A leucine on one helix of the target sits at the heart of the binding site, with small residues on one side and arginines on the other. The target is SsgA, a sporulation and cell division protein from Streptacidiphilus, and the binder is a nanobody. Every structure and outcome described here is computed, not measured.

Target sequence: MSMRISHDLIAYQVLSDRRSRAVATRLEYDDRRPHEVRVVFHTDRRDAVAWVFARDLLLDGLGAPSGCGDVRIQPSARGDGHLLSLLLTGEDGVALIELPAAEVGAFALQSLRLVPRGREPQPPDLDALTAQLLA

Starting nanobody: QVQLVESGGGLVQPGGRLRLSCAASGFTSRISVMQWYRQSPGTERELVAAIVIILGVTDYGDSVKGRFTISRDNAKTTVYLEMNSLKPEDTATYYCSALVRGRQYWGRGTQVTVSS

Predicted starting complex, target first:
């Protein structure tokens, strides 16, 4: 009944003009949270770091700069249209990540196939969940 | 004024072909994704095909994969839906949609009827 999609890919964290680090990365989308995407980075310390942000931010970022807060996405000037730039601002500083644009684009389109914009499931338990949170 | 105009619908026999067009005009920002949806009476709109405009990456609904092709023109203001091997179950109103800066826009639709 509920559906999830994921893509595994290699992202590159930019460390300097001449140095980057490959990061095993998973993109996740869950129809139970249809407005969000989740990006999971698997670091060399065996810990996974997850970022959750708006699907619309990702979709807009495929074509133009998107975001104005902790997550910013845009086509990368460095990849001849083959890369997306992801700028993440956390408590420990700023990370610049480059992602393969075609794979991210395919993931984003698959998320729209699973849940079109404006077609959120009508959750049968929404009133029960709301009451639980308010209690 | 933002506008999406579909054209190319009509009546066709089973096994036939049609080409739909969707012309986008009046957008001041680059469109990120364009999509084709279809709807038969009494059903929900069904995603048919999608394209990331700047990248050319495409996706298709399972029922049309291999038979339908989405593409765009060089100016990236018009998308097409090439429909081959048409079946009676493809009969629907076909709608164009565009995603721009967190908003979704719709055309008025064009009718496709596949009947002997």

Numbering runs sequentially along each chain and follows no antibody scheme. The central leucine is the target's Leu109, covered by the binder's Val33, Ala50, Val52 and Asp59. Each round mutates the parent, meaning the best design so far, and is judged against it. Mutations are always in the binder.

## Round 1: Gln104Tyr

Gln104 in CDR3 rests against Arg117 in a target loop. With tyrosine in its place, the modelled interface deteriorates sharply. The ring still meets Arg117, and the binder gains bonds to target Arg113, but its Leu99 shifts from Arg117 to target Leu59. The bulkier side chain may disturb how CDR3 sits.

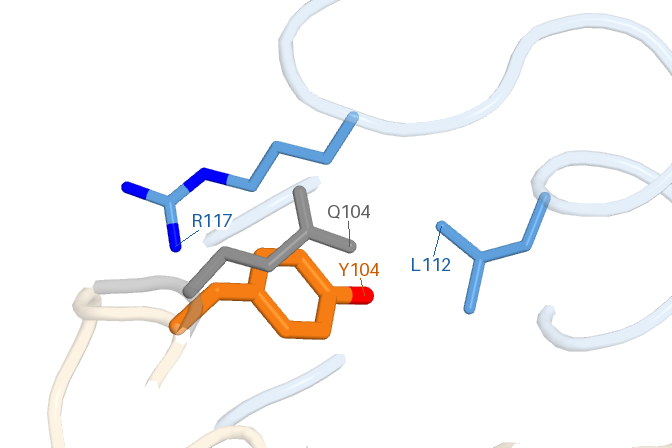
Gln104Tyr near Leu112 and Arg117, with the old side chain gray, the new one orange and target residues blue. Here and below, any dashes link polar atoms that lie close in one sampled model; the text follows the consensus of the predictions, so the two can differ.

## Round 2: Ser32Gly and Ile51Arg

Ser32 in CDR1 grazes the target's Leu59 and Asp60, while Ile51 in CDR2 brushes its Leu109. The double mutant comes out far behind in the prediction and has no reliable binding arrangement. Added flexibility or a poorly accommodated charge could be responsible, but the two cannot be separated.

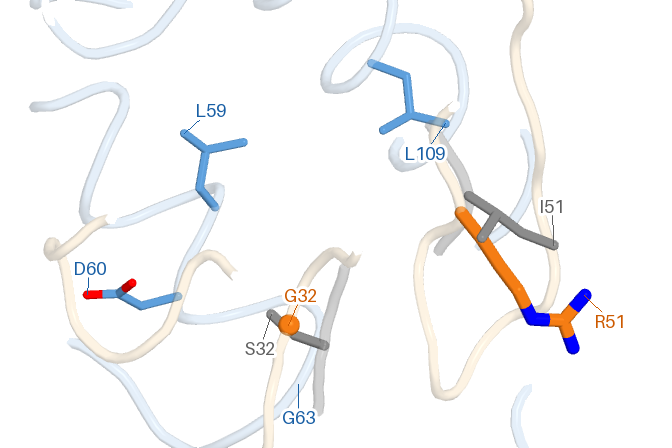
Ser32Gly and Ile51Arg with target Leu59, Asp60, Gly63 and Leu109.

## Round 3: Arg101Lys and Gly102Leu

In CDR3, Arg101 lies at the edge of target Asp60, and Gly102 makes backbone hydrogen bonds to Asp60 and Arg117. The pair of mutations is predicted to be harmful. Both new residues form backbone bonds to Asp60, and Leu102 packs against target Asp56, Leu57 and Asp60, but the bond to Arg117 disappears. Glycine may allow a loop shape that reaches both partners.

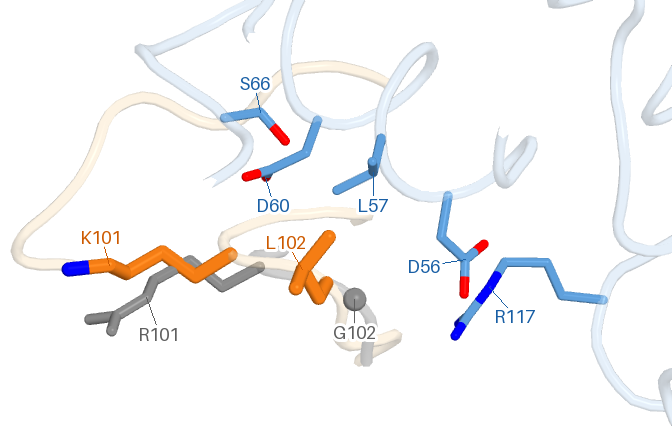
Arg101Lys and Gly102Leu with target Asp56, Leu57, Asp60 and Arg117.

## Round 4: Ser32Tyr and Val57Thr

Ser32 has only a light contact with target Leu59 and Asp60, whereas Val57 in CDR2 lies against the helical Ala102 and Ala106. Mutating both is predicted to be very harmful, and the binder's placement becomes uncertain. Tyrosine may crowd the interface, or threonine's hydroxyl may suit the alanine surface poorly.

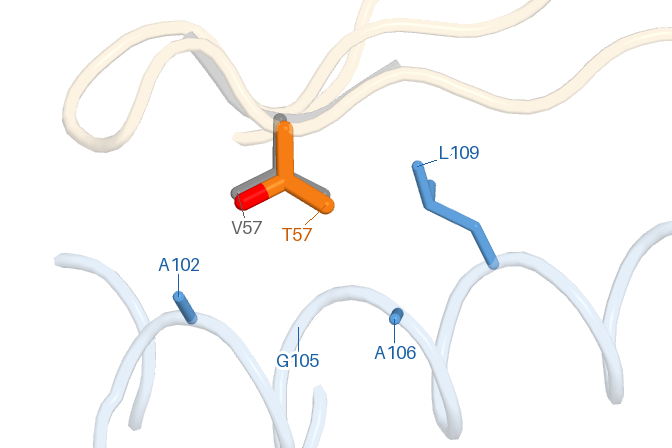
Val57Thr with target Ala102, Gly105, Ala106 and Leu109.

## Round 5: Asp59Gly

Asp59 in CDR2 contacts target Leu109 and Arg113 and forms a salt bridge with the arginine. When it becomes glycine, the modelled interface deteriorates. Only a faint contact with Leu109 remains. The binder's Asp62 takes up a bridge to Arg113 and its Leu47 reaches target Leu112, but these apparently do not replace the aspartate.

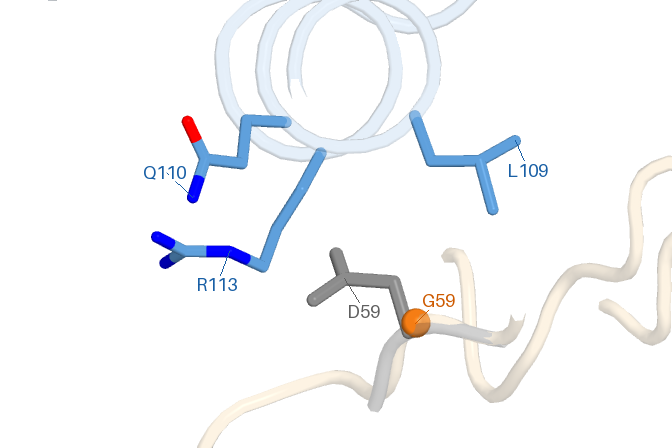
Asp59Gly with target Leu109, Gln110 and Arg113.

## Round 6: Gln35Leu and Arg101Gln

Gln35 in CDR1 and Arg101 in CDR3 make only glancing contacts, with target Leu112 and Asp60 respectively. This variant comes out ahead in the prediction and becomes the parent. Both new side chains remain peripheral, while the binder's Leu99 gains a contact with target Leu59. The contacts do not show which mutation matters.

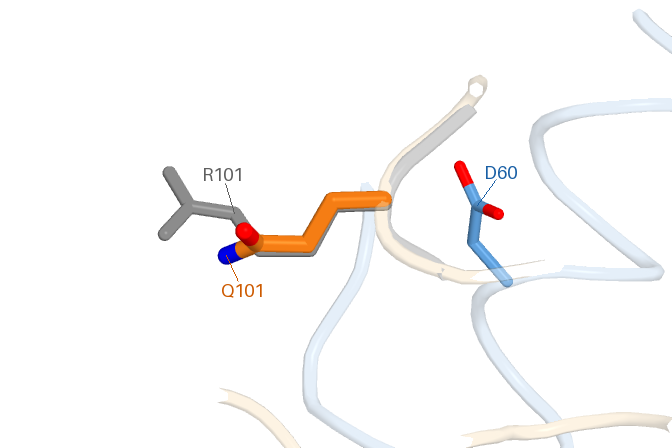
Arg101Gln beside target Asp60, with the old binder laid onto the new pose.

## Round 7: Gln104Lys

In the new parent, Gln104 both lies against target Arg117 and hydrogen-bonds to it. Lysine here is predicted to be strongly harmful. It stays against Arg117 and bonds to its backbone, while the binder's Leu99 loses target Leu59. A positive charge beside arginine is probably unfavorable, and the tyrosine result suggests that glutamine's size matters too.

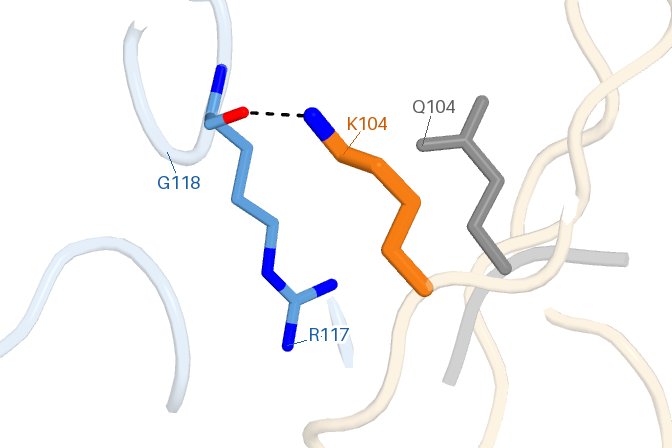
Gln104Lys with target Arg117 and Gly118.

## Round 8: Arg30Thr and Leu35Gln

Arg30 in CDR1 skims target Gly63, and Leu35, which here reverts to glutamine, skims target Leu112. The modelled interface improves, and both mutations are carried forward. Neither position makes closer contact, but the binder's Tyr37 now meets target Pro116, and its Leu99 trades Leu59 for Leu112. A small adjustment of the whole binder may explain the gain, which cannot be assigned to either mutation.

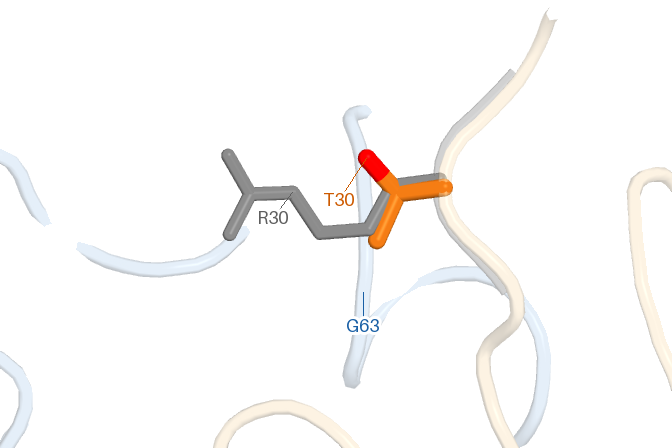
Arg30Thr beside target Gly63.

## Round 9: Asp59Glu

Asp59 still sits against target Leu109 and pairs with Arg113. Lengthening it to glutamate puts the design far behind in the prediction. The salt bridge survives, the binder's Asp62 adds another, and Glu59 also reaches target Gln110, yet the binder's Leu99 loses Leu112. Charge alone seems insufficient, and aspartate's shorter reach may set the proper spacing.

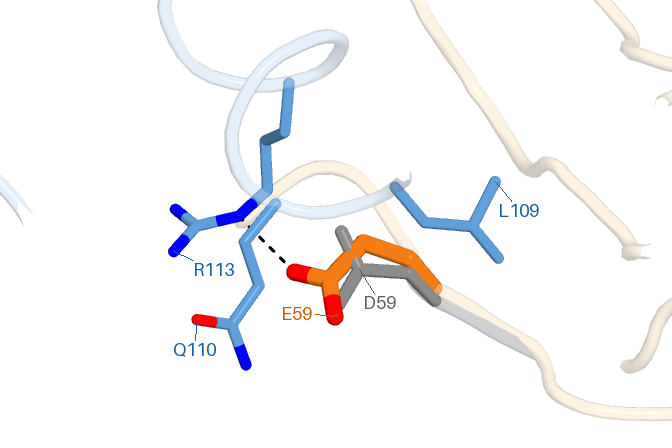
Asp59Glu with target Leu109, Gln110 and Arg113.

## Round 10: Thr30Ala and Leu55Lys

Thr30 lies just within reach of target Gly63, and Leu55 in CDR2 covers the helical Ala101. Together, the mutations are predicted to be harmful. Ala30 stays peripheral, while Lys55 leaves Ala101 for Ala102 and hydrogen-bonds to target His82. The binder's Tyr37 and Leu99 lose Pro116 and Leu112, respectively. The new polar bond may not repay the lost nonpolar packing, though neither mutation is tested alone.

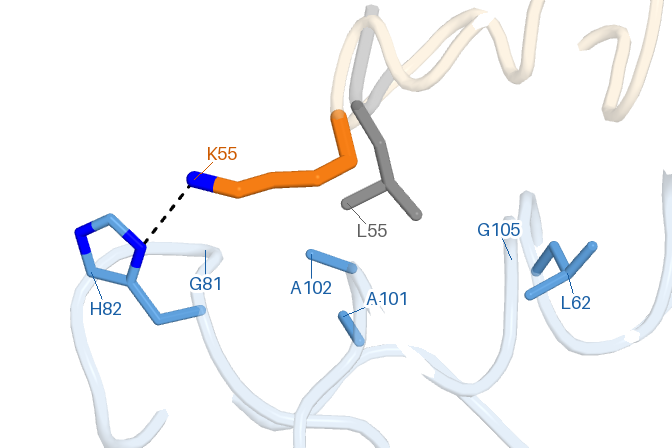
Leu55Lys with target His82, Ala101 and Ala102.

## Round 11: Leu99Asn

Leu99 in CDR3 nestles against the target's Leu112 and Arg117. With asparagine, the modelled interface deteriorates greatly. The shorter, polar side chain keeps only marginal contact with either residue, suggesting that this spot needs nonpolar bulk.

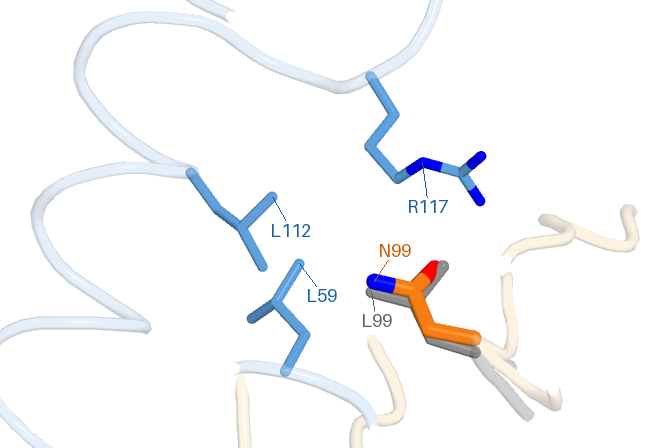
Leu99Asn with target Leu59, Leu112 and Arg117.

## Round 12: Leu99Gly

The same leucine, spanning target Leu112 and Arg117, now loses its side chain altogether. The variant falls far behind in the prediction. Gly99 hardly reaches Arg117, and the binder's Gly102 loses its backbone bond to that residue, although Asp62 gains a bridge to target Arg113. Leucine probably helps position CDR3 as well as filling space.

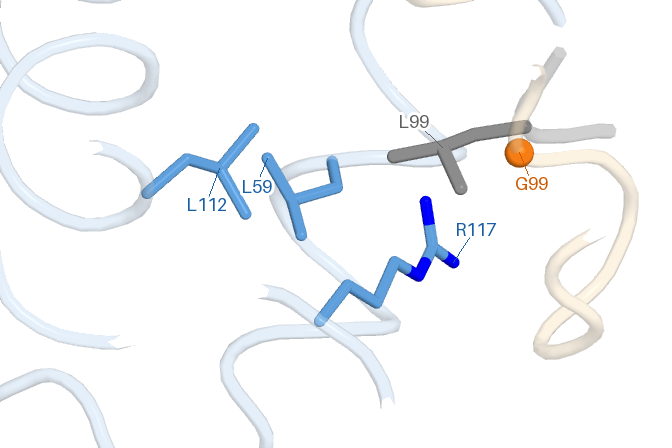
Leu99Gly with target Leu59, Leu112 and Arg117.

## Round 13: Leu99Glu

Glutamate next replaces Leu99 against target Leu112 and Arg117. It is predicted to be harmful, though less so than asparagine or glycine. Glu99 lies along Arg117 and forms a salt bridge with it, but gives up Leu112, and the binder's Ile54 loses target Gly63. The charge pair seems to compensate only partly for the missing hydrophobic contact.

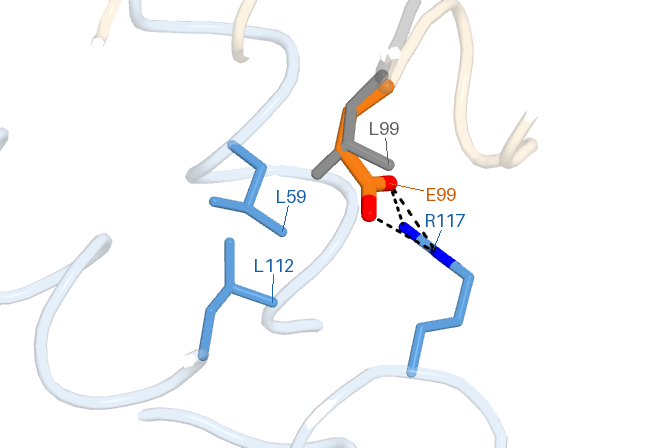
Leu99Glu with target Leu59, Leu112 and Arg117.

## Round 14: Asp59Ala

Alanine replaces Asp59, the partner of target Leu109 and Arg113. The modelled interface deteriorates markedly. Ala59 keeps Leu109 but loses Arg113, which again pairs with the binder's Asp62, and Leu99 loses target Leu112. Taken with glycine and glutamate, this suggests that both the charge and the length of aspartate matter.

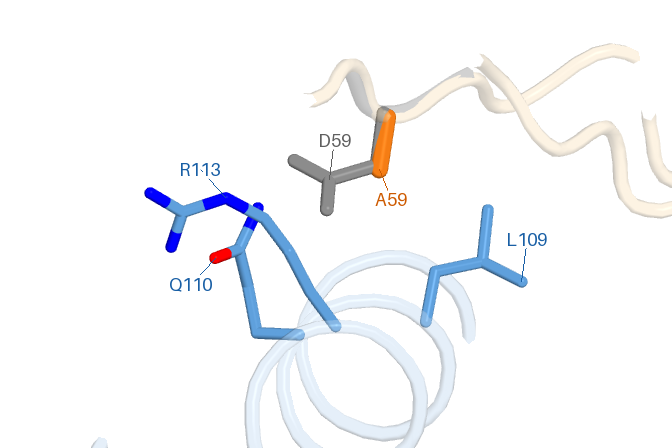
Asp59Ala with target Leu109, Gln110 and Arg113.

## Round 15: Ser32Arg

In this parent, Ser32 hydrogen-bonds to the backbone of target Leu59. Arginine is predicted to be harmless but no real gain, so serine stays. Arg32 bonds to the backbone of Asp60 and lies across Asp60 and Gly63, while the binder's Gln104 loses its packing against target Arg117. The gains and losses may cancel.

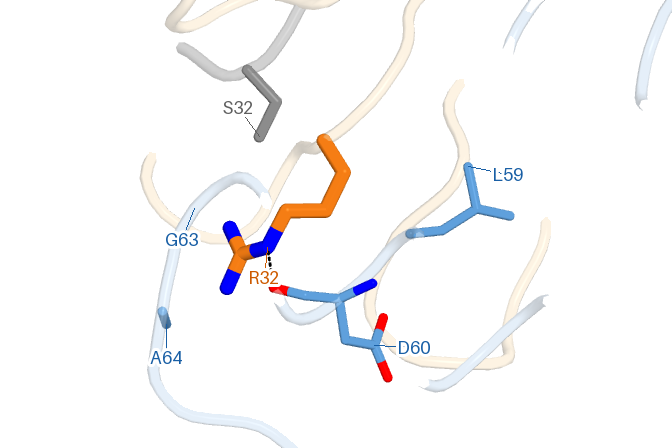
Ser32Arg with target Leu59, Asp60, Gly63 and Ala64.

## Round 16: Thr30Val and Val100Ala

Thr30 in CDR1 and Val100 in CDR3 sit at the fringes of target Gly63 and Asp60, respectively. The variant comes out about level in the prediction, and the parent is kept. Val30 settles against Gly63 and Ala64, while Ala100 remains marginal. Both positions appear tolerant, unless their effects offset each other.

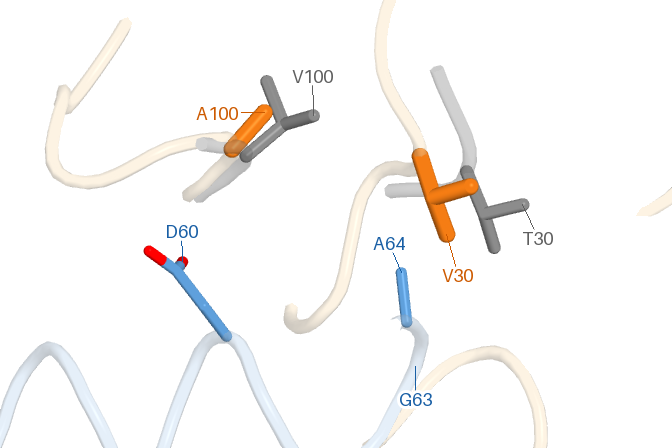
Thr30Val and Val100Ala with target Asp60, Gly63 and Ala64.

## Round 17: Ile54Arg

Ile54 in CDR2 rests on Gly63 in a target helix. With arginine, the modelled interface improves, and the mutation is kept. Arg54 retains Gly63, extends to Pro75 on a target strand, and hydrogen-bonds to the backbone of Leu62 and Gly81. Its long stem probably preserves the packing while its tip reaches backbone carbonyls that isoleucine cannot bond to.

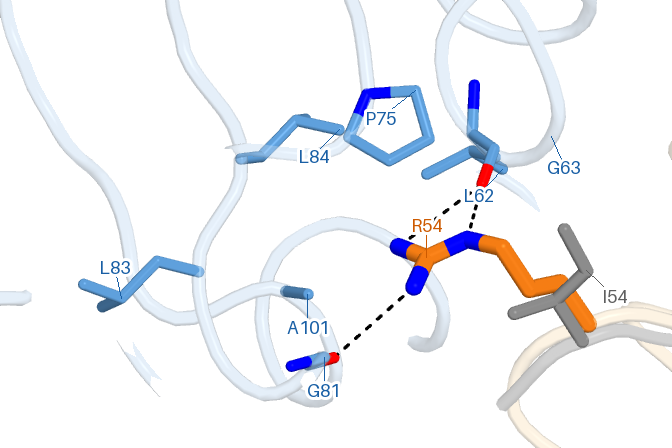
Ile54Arg with target Leu62, Gly63, Pro75 and Gly81.

## The final design

The best design overall is that of round 17, which differs from the start by Arg30Thr, Ile54Arg and Arg101Gln. It comes out far ahead of the starting nanobody in the prediction, and its interface is modelled with confidence.

Final nanobody: QVQLVESGGGLVQPGGRLRLSCAASGFTSTISVMQWYRQSPGTERELVAAIVIRLGVTDYGDSVKGRFTISRDNAKTTVYLEMNSLKPEDTATYYCSALVQGRQYWGRGTQVTVSS

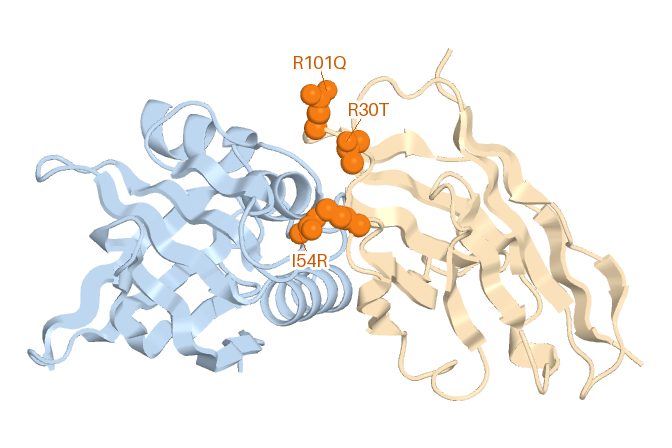
The final complex, with the target pale blue, the binder pale orange and the side chains that differ from the start as orange spheres.

## What the predictions favor

The predictions favor a nonpolar surface against the target helix running from Ala101 to Leu109, supplied by the binder's Val33, Ala50, Val52, Leu55 and Val57, although none of these is tested alone. Target Arg113 is best served by aspartate at binder position 59, and target Leu112 and Arg117 by leucine at 99. Neutral Gln104 and the backbone of Gly102 complete the hold on Arg117, with Gly102 also bonding to target Asp60. At position 54, arginine is favored for reaching the target backbone at Leu62 and Gly81.

The predictions disfavor shortening or lengthening Asp59, making position 99 small or polar, and placing tyrosine or lysine at 104. A side chain at 102 and polar residues at 55 or 57 are also suspect, but that evidence comes from paired mutations. Binder positions 30 and 100 appear more permissive, and 32 accepts arginine. An added salt bridge or hydrogen bond is not in itself predicted to help when existing packing is lost.